Student: The target is an OmpA family protein from Nonomuraea, possibly just one domain of it. Its modelled site is a long, extended strand together with neighbouring loops and a patch near the C-terminus.

The target sequence is: MFRSLSVAVALVLSPTPAPSVPELAPDATGPVENLVLPVEDIIGEVESMDGTESETKQGRQVTVALTSDVLFPLNKWQLTAKARQRLRQVAEKVNAEGAGGVVKIEGHTDDQGTDAYNVALSRRRAQAVLQAMRGLLTGPGMTLQAGGYGESRPKLPNIVQGKPVEKNRAKNRRVEIVFTAKQ

The starting minibinder, 72 residues long, is: MEKTYHLIFAEKLTEEEFELLKKAGIDGIDKENMEVFLYKDGDNYELIIIKEFPSEEEWEEFIKENGIDLNQ

The predicted pose of the binder on its target:
Amino acid sequence: MFRSLSVAVALVLSPTPAPSVPELAPDATGPVENLVLPVEDIIGEVESMDGTESETKQGRQVTVALTSDVLFPLNKWQLTAKARQRLRQVAEKVNAEGAGGVVKIEGHTDDQGTDAYNVALSRRRAQAVLQAMRGLLTGPGMTLQAGGYGESRPKLPNIVQGKPVEKNRAKNRRVEIVFTAKQ
Amino acid sequence: MEKTYHLIFAEKLTEEEFELLKKAGIDGIDKENMEVFLYKDGDNYELIIIKEFPSEEEWEEFIKENGIDLNQ
Repeated sequence: MFRSLSVAVALVLSPTPAPSVPELAPDATGPVENLVLPVEDIIGEVESMDGTESETKQGRQVTVALTSDVLFPLNKWQLTAKARQRLRQVAEKVNAEGAGGVVKIEGHTDDQGTDAYNVALSRRRAQAVLQAMRGLLTGPGMTLQAGGYGESRPKLPNIVQGKPVEKNRAKNRRVEIVFTAKQ
Repeated sequence: MEKTYHLIFAEKLTEEEFELLKKAGIDGIDKENMEVFLYKDGDNYELIIIKEFPSEEEWEEFIKENGIDLNQ
């Protein structure tokens, strides 16, 4: 019988971080080692040290994420002057690295508040970012599309072991700028 | 700007696998270079693992050594 773990699970169980070792439940190592779990996605990510900006690549799709906390005042969608400067820098990256075509602006929240409120807030935030980037993109056929997803697409779990995790919530409160990279 | 380098692994789970891993206590593991989360959204269950590397060189070497293709 196969006692294969997925690449992801095998990396968790790797001796290379002396696994000081995960404080697993008594039978954790056994069941995890016996599971065959196909790896769906492996994503490379580069993140600023303060965690406010990240870039991920999956195939040719590039996602630049900026946390809403650095873009907007609390519960607002009006960009600050500093936020507009960062968005100009993101536009320069898109122009330098993008193949052209549709650039998606996707707004996201954490799990606090109602779904309807969060969808509306995230949509307004995505539209504000779109407005700030309008006219800055120079690639062939580049167009902007904005959408808001509220809390429905978290980057990280908002709740872990029944408890809110603020560092994850902060990363979920974000606007993503998605484009196709040149080959 | 100083940067950190990550590999993020996401695997879909059945409800049975999710509950097994939850009982195994892996949810919320937070070690120096690795975090593990179990995530549930309605009927969708996922295992998320984030491995952090101290440099781009170590990140690229790990990718190469393990045959990982980020350009799929």

Tutor: Every structure and outcome here comes from computation, and none is confirmed by experiment.

Student: Every edit is to the binder, and each trial is compared with the running best, initially the starting design. How does predicted affinity change with Glu2 to Arg?

Tutor: Predicted affinity holds steady, so Glu2 stays. In this loop, arginine still rests against target Met49 but loses the backbone hydrogen bond to it. That bond appears dispensable.

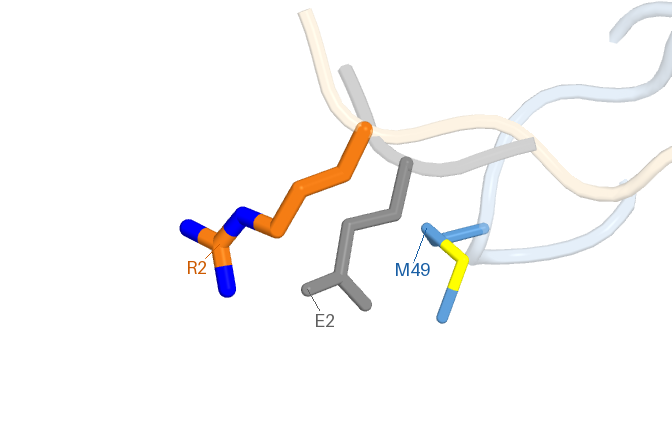
Glu2 to Arg beside target Met49, with the old side chain gray, the new one orange and target residues blue. The close-ups each come from a single predicted structure, whose polar contacts are dashed; only those that persist from model to model count as bonds in the text.

Student: With Glu2 to Tyr and Phe9 to Met together, does the binder hold on as well as before?

Tutor: No, it is predicted to hold on less well, and neither edit is kept. Glu2 normally meets target Met49, while Phe9, in the binder's first strand, lies against target Ala8, Leu11 and Ile42. Losing a ring from that greasy patch may hurt, but the variant cannot be placed reliably, and the edits cannot be separated.

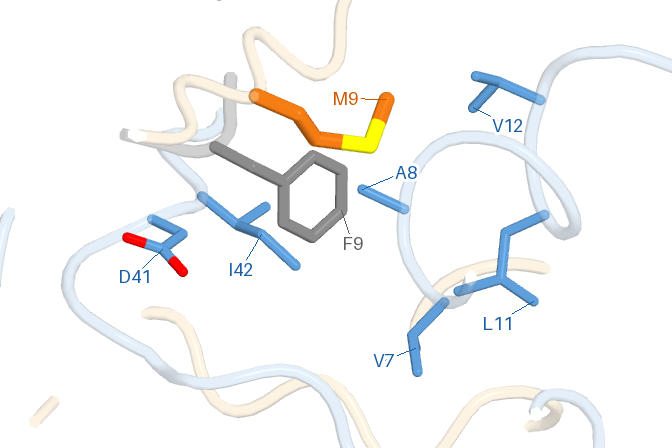
Phe9 to Met, with target Ala8, Leu11 and Ile42.

Student: Is binding preserved, improved or reduced following Glu2 to Leu?

Tutor: Preserved, in the prediction, and the running best stands. Like arginine, leucine touches target Met49 without the backbone bond. Negative, positive and neutral side chains fare alike, suggesting that charge matters little here.

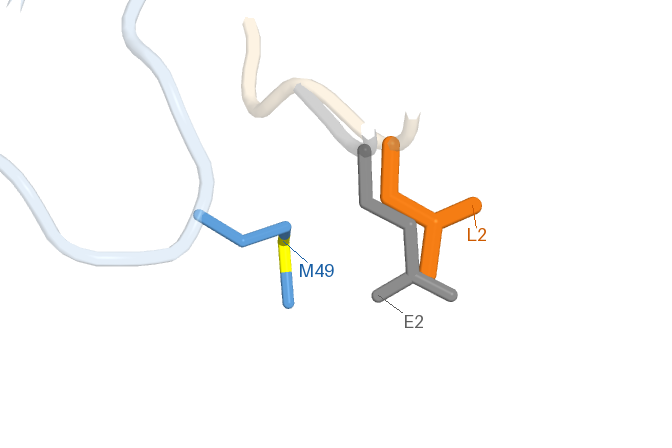
Glu2 to Leu, with target Met49.

Student: Would Glu11 to Ser bind more weakly than the running best, or more strongly?

Tutor: Much more strongly, by prediction, so Ser11 is carried forward. Glutamate, in the first strand, lies against target Leu37, Pro38 and Val39. Serine keeps the Leu37 contact and hydrogen bonds to the Pro38 backbone. A small hydroxyl plausibly suits this nonpolar stretch better than a charge does. The binder also shifts, giving up some contacts with target Leu11 and Val12, so the new bond may be only part of the explanation.

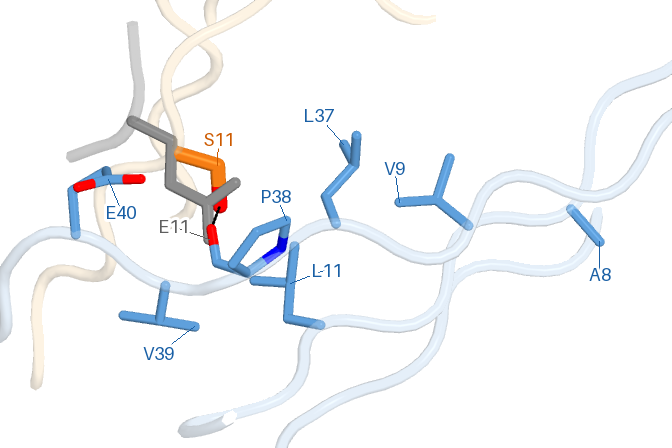
Glu11 to Ser, with target Leu37, Pro38 and Val39.

Student: Is Tyr5 to Arg likely to gain or lose affinity?

Tutor: It is expected to lose a great deal, and Tyr5 stays. This first-strand ring covers target Val46, whereas the arginine variant has no dependable placement. A flexible, charged side chain is probably a poor partner for valine.

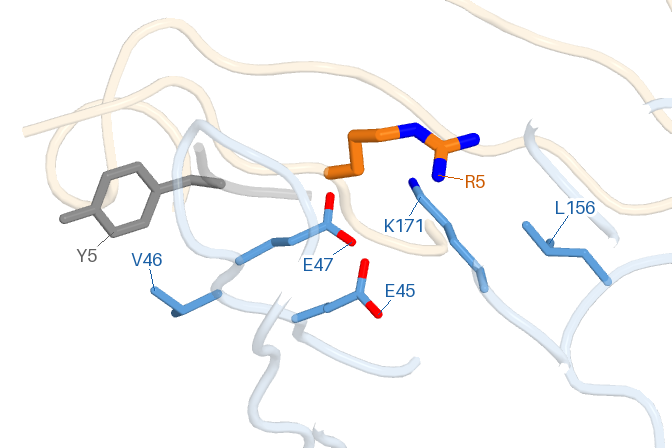
Tyr5 to Arg, overlaid on the earlier design's pose, with target Glu45, Val46 and Glu47.

Student: Describe the change in predicted affinity from Leu7 to Phe.

Tutor: Predicted affinity falls sharply, so the edit is dropped. Leucine, also in the first strand, only grazes target Ile42, Ile43 and Gly44. Phenylalanine presses against them, the binder moves, and its Leu70 loses target Ile42 and Gly44, although new contacts form elsewhere. The ring may crowd the paired strands, so more contact need not mean a better fit.

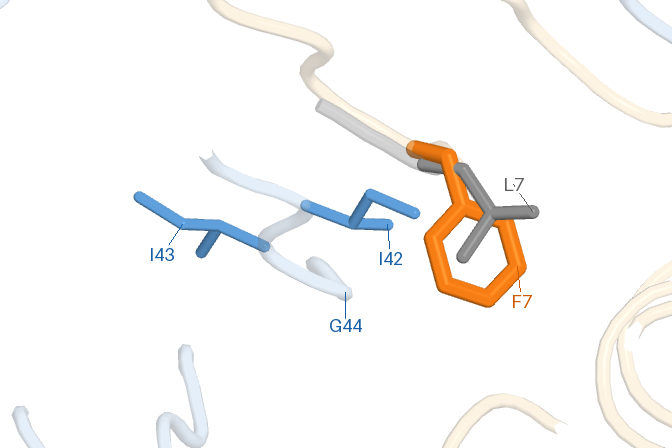
Leu7 to Phe, with target Ile42, Ile43 and Gly44.

Student: Does the Lys23 to Ala variant still hold onto the target as well?

Tutor: Yes, about as well in the model, and the running best is unchanged. Lysine, in the first helix, merely brushes target Leu5, and alanine has no lasting contact. There seems to be little to lose.

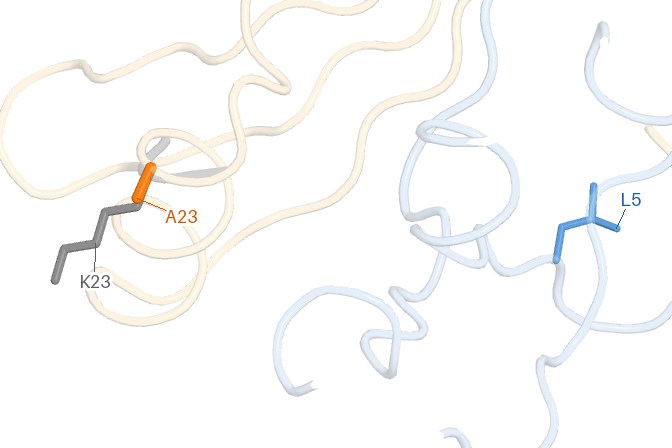
Lys23 to Ala, with target Leu5.

Student: Does Glu65 to Met preserve, improve or reduce binding?

Tutor: Predicted binding is preserved, and Glu65 remains. Neither side chain at this second-helix position keeps in touch with the target, which probably explains why removing the charge matters so little.

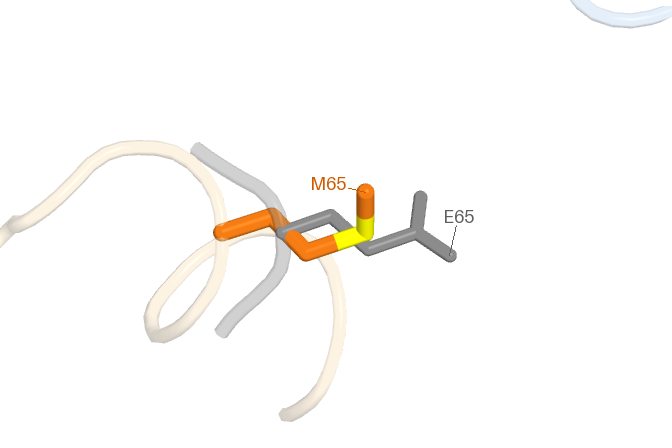
Glu65 to Met, with no target residue near enough to draw.

Student: Would binding be weaker or stronger with Glu17 to Leu?

Tutor: Far weaker, the prediction says, so Glu17 stays. Glutamate in the first helix skims target Leu35 and Leu37, and leucine is just as loosely placed by target Leu24 and Leu37. The pose changes, and binder Leu21 loses target Leu35. That rearrangement may contribute, but such faint local contacts don't explain the size of the loss.

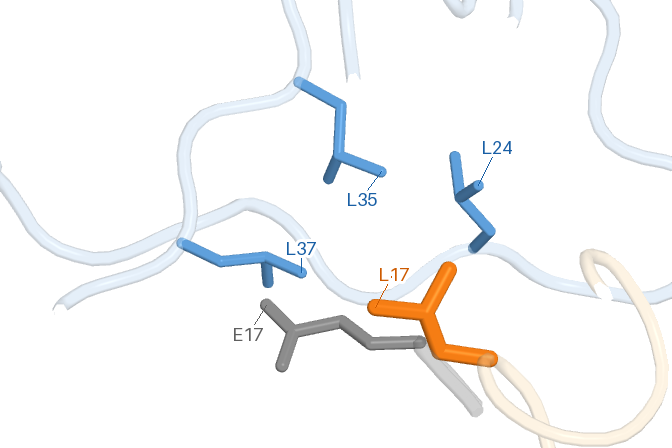
Glu17 to Leu, with target Leu24, Leu35 and Leu37.

Student: Assess whether Leu70 to Ala is likely to gain or lose affinity.

Tutor: A large loss is predicted, and the edit is set aside. From a loop near the binder's end, leucine reaches target Ile42 and Gly44. Alanine makes no stable contact, presumably because it is too short to cover that nonpolar surface.

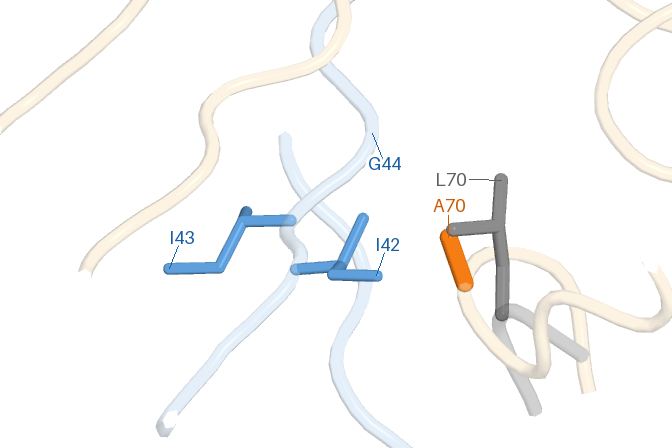
Leu70 to Ala, with target Ile42, Ile43 and Gly44.

Student: What happens to predicted affinity with Tyr39 to Met?

Tutor: Predicted affinity rises, and Met39 joins Ser11 in the running best. Tyrosine, in the third strand, hardly reaches target Pro154 and Pro157. Methionine settles against both and against target Leu156, while binder Asp27 gains contact with target Val160. A flexible, nonpolar chain may follow this loop's contours better than a rigid ring.

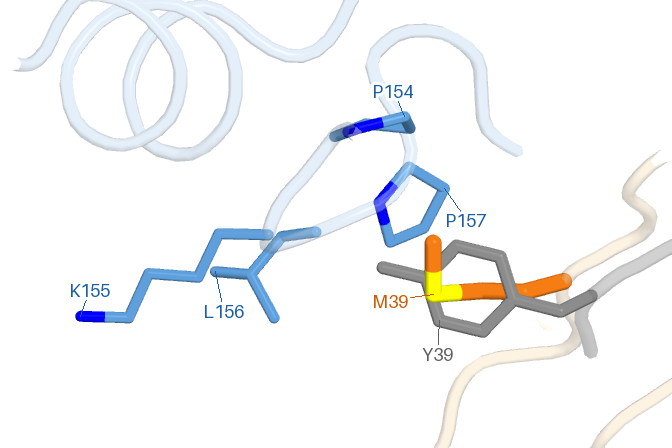
Tyr39 to Met, with target Pro154, Leu156 and Pro157.

Student: With Glu35 to Leu and Trp59 to Phe, does the binder hold on as well as before?

Tutor: No, its predicted hold is far weaker, and both edits are dropped. Glu35, in the third strand, forms a salt bridge with target Lys167, and Trp59, in the second helix, covers target Gly44 and Val46. Leucine cannot form that bridge, and phenylalanine offers less surface. Either could matter, but the edits come together and the variant's pose is too uncertain to read.

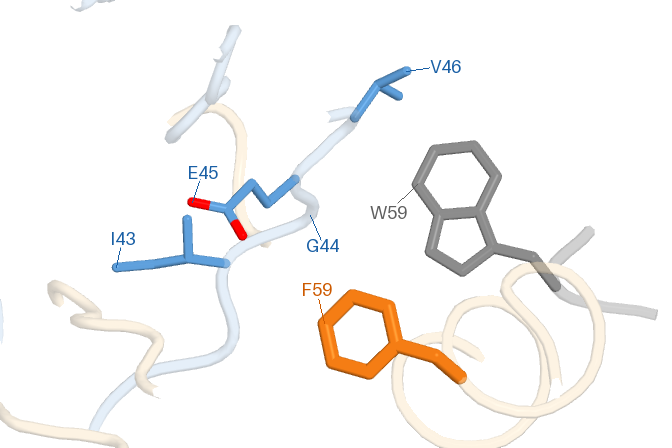
Trp59 to Phe, overlaid on the earlier design's pose, with target Gly44 and Val46.

Student: Is binding preserved, improved or reduced after Ile8 to Tyr?

Tutor: Preserved, as computed, so Ile8 stays. Both residues bond through the first strand's backbone to target Ile43 and lean on target Glu45. Tyrosine adds a hydrogen bond to Glu45 with no clear benefit, suggesting that the backbone pairing matters more here.

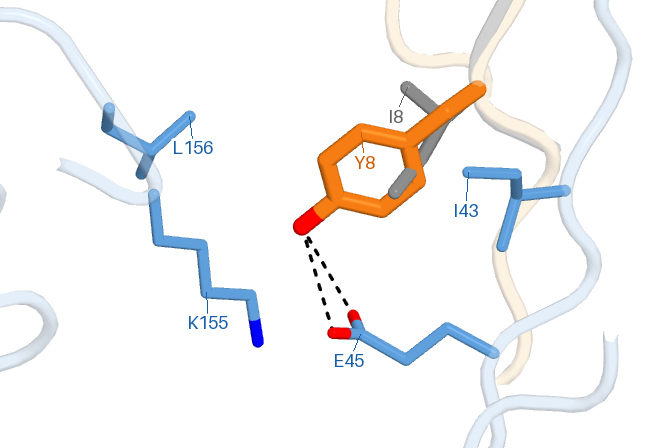
Ile8 to Tyr, with target Ile43 and Glu45.

Student: Would Lys23 to Phe make binding weaker or stronger?

Tutor: Probably neither; the predictions are roughly equal, and Lys23 remains. In the running best, this lysine now touches target Phe2, and phenylalanine reaches target Leu5 as well. With alanine also tolerated, the position seems to contribute little.

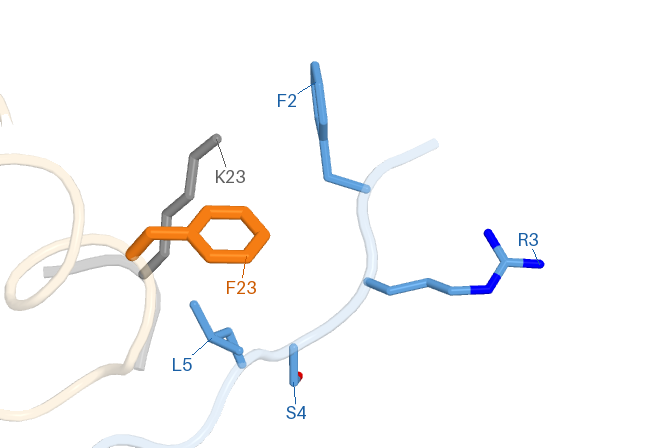
Lys23 to Phe, with target Phe2 and Leu5.

Student: Is Ala24 to Thr likely to gain affinity or lose it?

Tutor: Likely neither; modelled affinity holds, and the edit is not kept. This first-helix position trades target Leu5 and Val7 for target Leu13 and Val32. One set of nonpolar partners may simply stand in for another.

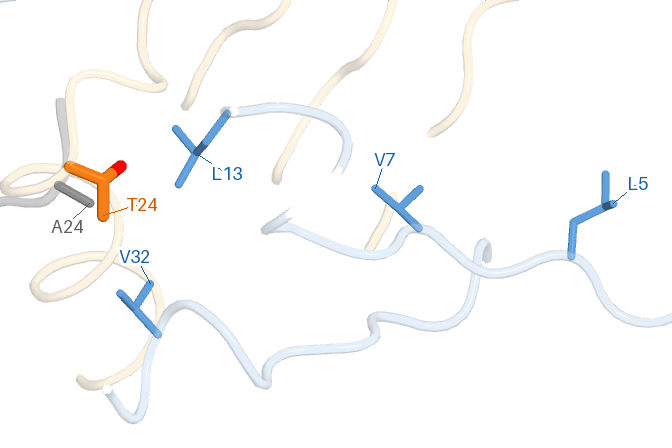
Ala24 to Thr, with target Leu5, Val7, Leu13 and Val32.

Student: Describe how predicted affinity responds to Phe37 to Gln.

Tutor: Predicted affinity falls steeply, so Phe37 stays. From the third strand, its ring spans target Leu156, Pro157 and Val160, of which glutamine keeps only Pro157. Binder Asp27 also loses target Val160. A polar amide is probably a poor substitute for a broad hydrophobic face on this patch.

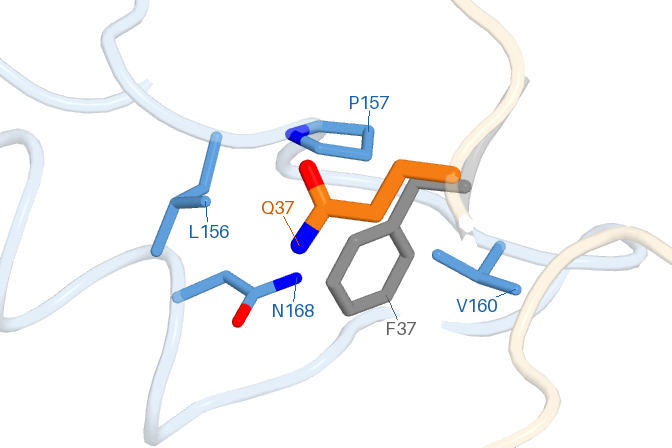
Phe37 to Gln, with target Leu156, Pro157, Val160 and Asn168.

Student: Does a variant with Ala10 to Lys and Ile49 to Val hold on as well as the running best?

Tutor: Yes, and it is predicted to hold even better, so both edits are carried forward. In the first strand, lysine keeps alanine's backbone bonds to target Glu40 and Asp41 and adds contact with target Ile43. In the fourth strand, valine touches target Leu11 just as isoleucine does. Lysine's long chain and its charge near acidic residues might help, but neither edit is tried alone, so neither can take the credit.

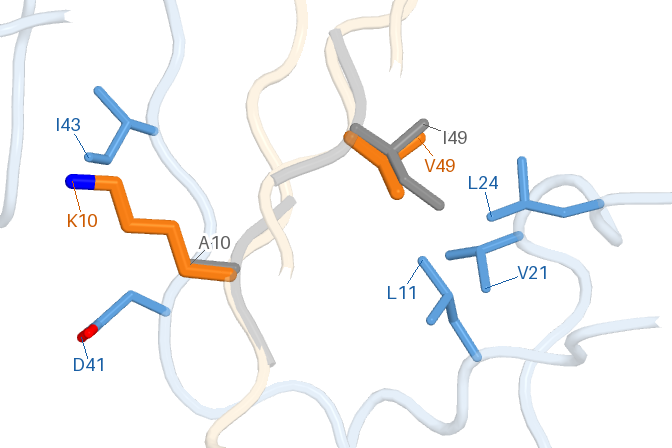
Ala10 to Lys and Ile49 to Val, with target Leu11, Asp41 and Ile43.

Student: Is binding preserved, improved or reduced following Leu20 to Arg with Lys31 to Phe?

Tutor: It is predicted to be preserved, and neither edit is adopted. In the first helix, position 20 exchanges nonpolar contact with target Leu5 and Val7 for a salt bridge to target Glu33. In the second strand, position 31 does the reverse, giving up a salt bridge to target Asp27 to lie against target Leu24 and Pro26. The effects may cancel, or both may be small.

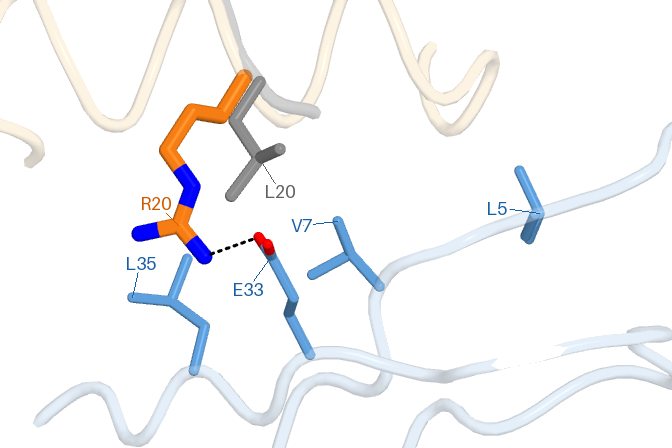
Leu20 to Arg, with target Leu5, Val7 and Glu33.

Student: Which design ranks best overall?

Tutor: The one combining Ala10 to Lys, Glu11 to Ser, Tyr39 to Met and Ile49 to Val. Its predicted binding is far better than the starting design's, and its interface is modelled with confidence.

Its sequence is: MEKTYHLIFKSKLTEEEFELLKKAGIDGIDKENMEVFLMKDGDNYELIVIKEFPSEEEWEEFIKENGIDLNQ

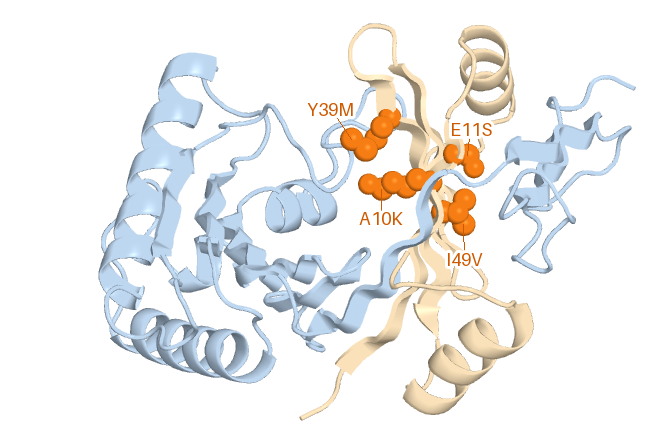
The whole final complex, with the target pale blue, the binder pale orange and side chains that differ from the start as orange spheres.

Student: What does this target want from a binder?

Tutor: The predictions favor a first strand that pairs, backbone to backbone, along the target from Glu40 to Glu47. On that binder strand, they favor an aromatic ring at position 5, leucine over a bulkier ring at 7, and a small hydrogen-bond donor at 11. Nonpolar side chains complete the fit, with Leu70 over target Ile42 and Gly44, and Phe37 and a flexible Met39 against the target loop around Leu156 and Pro157.

The case for binder Phe9, Glu35 and Trp59, and for Lys10 with Val49, rests on paired edits and is less certain. Binder positions 2, 8, 23, 24 and 65 tolerate the single edits tried. The predictions argue against arginine at 5, leucine in place of Glu17, a polar replacement for Phe37, and shortening Leu70.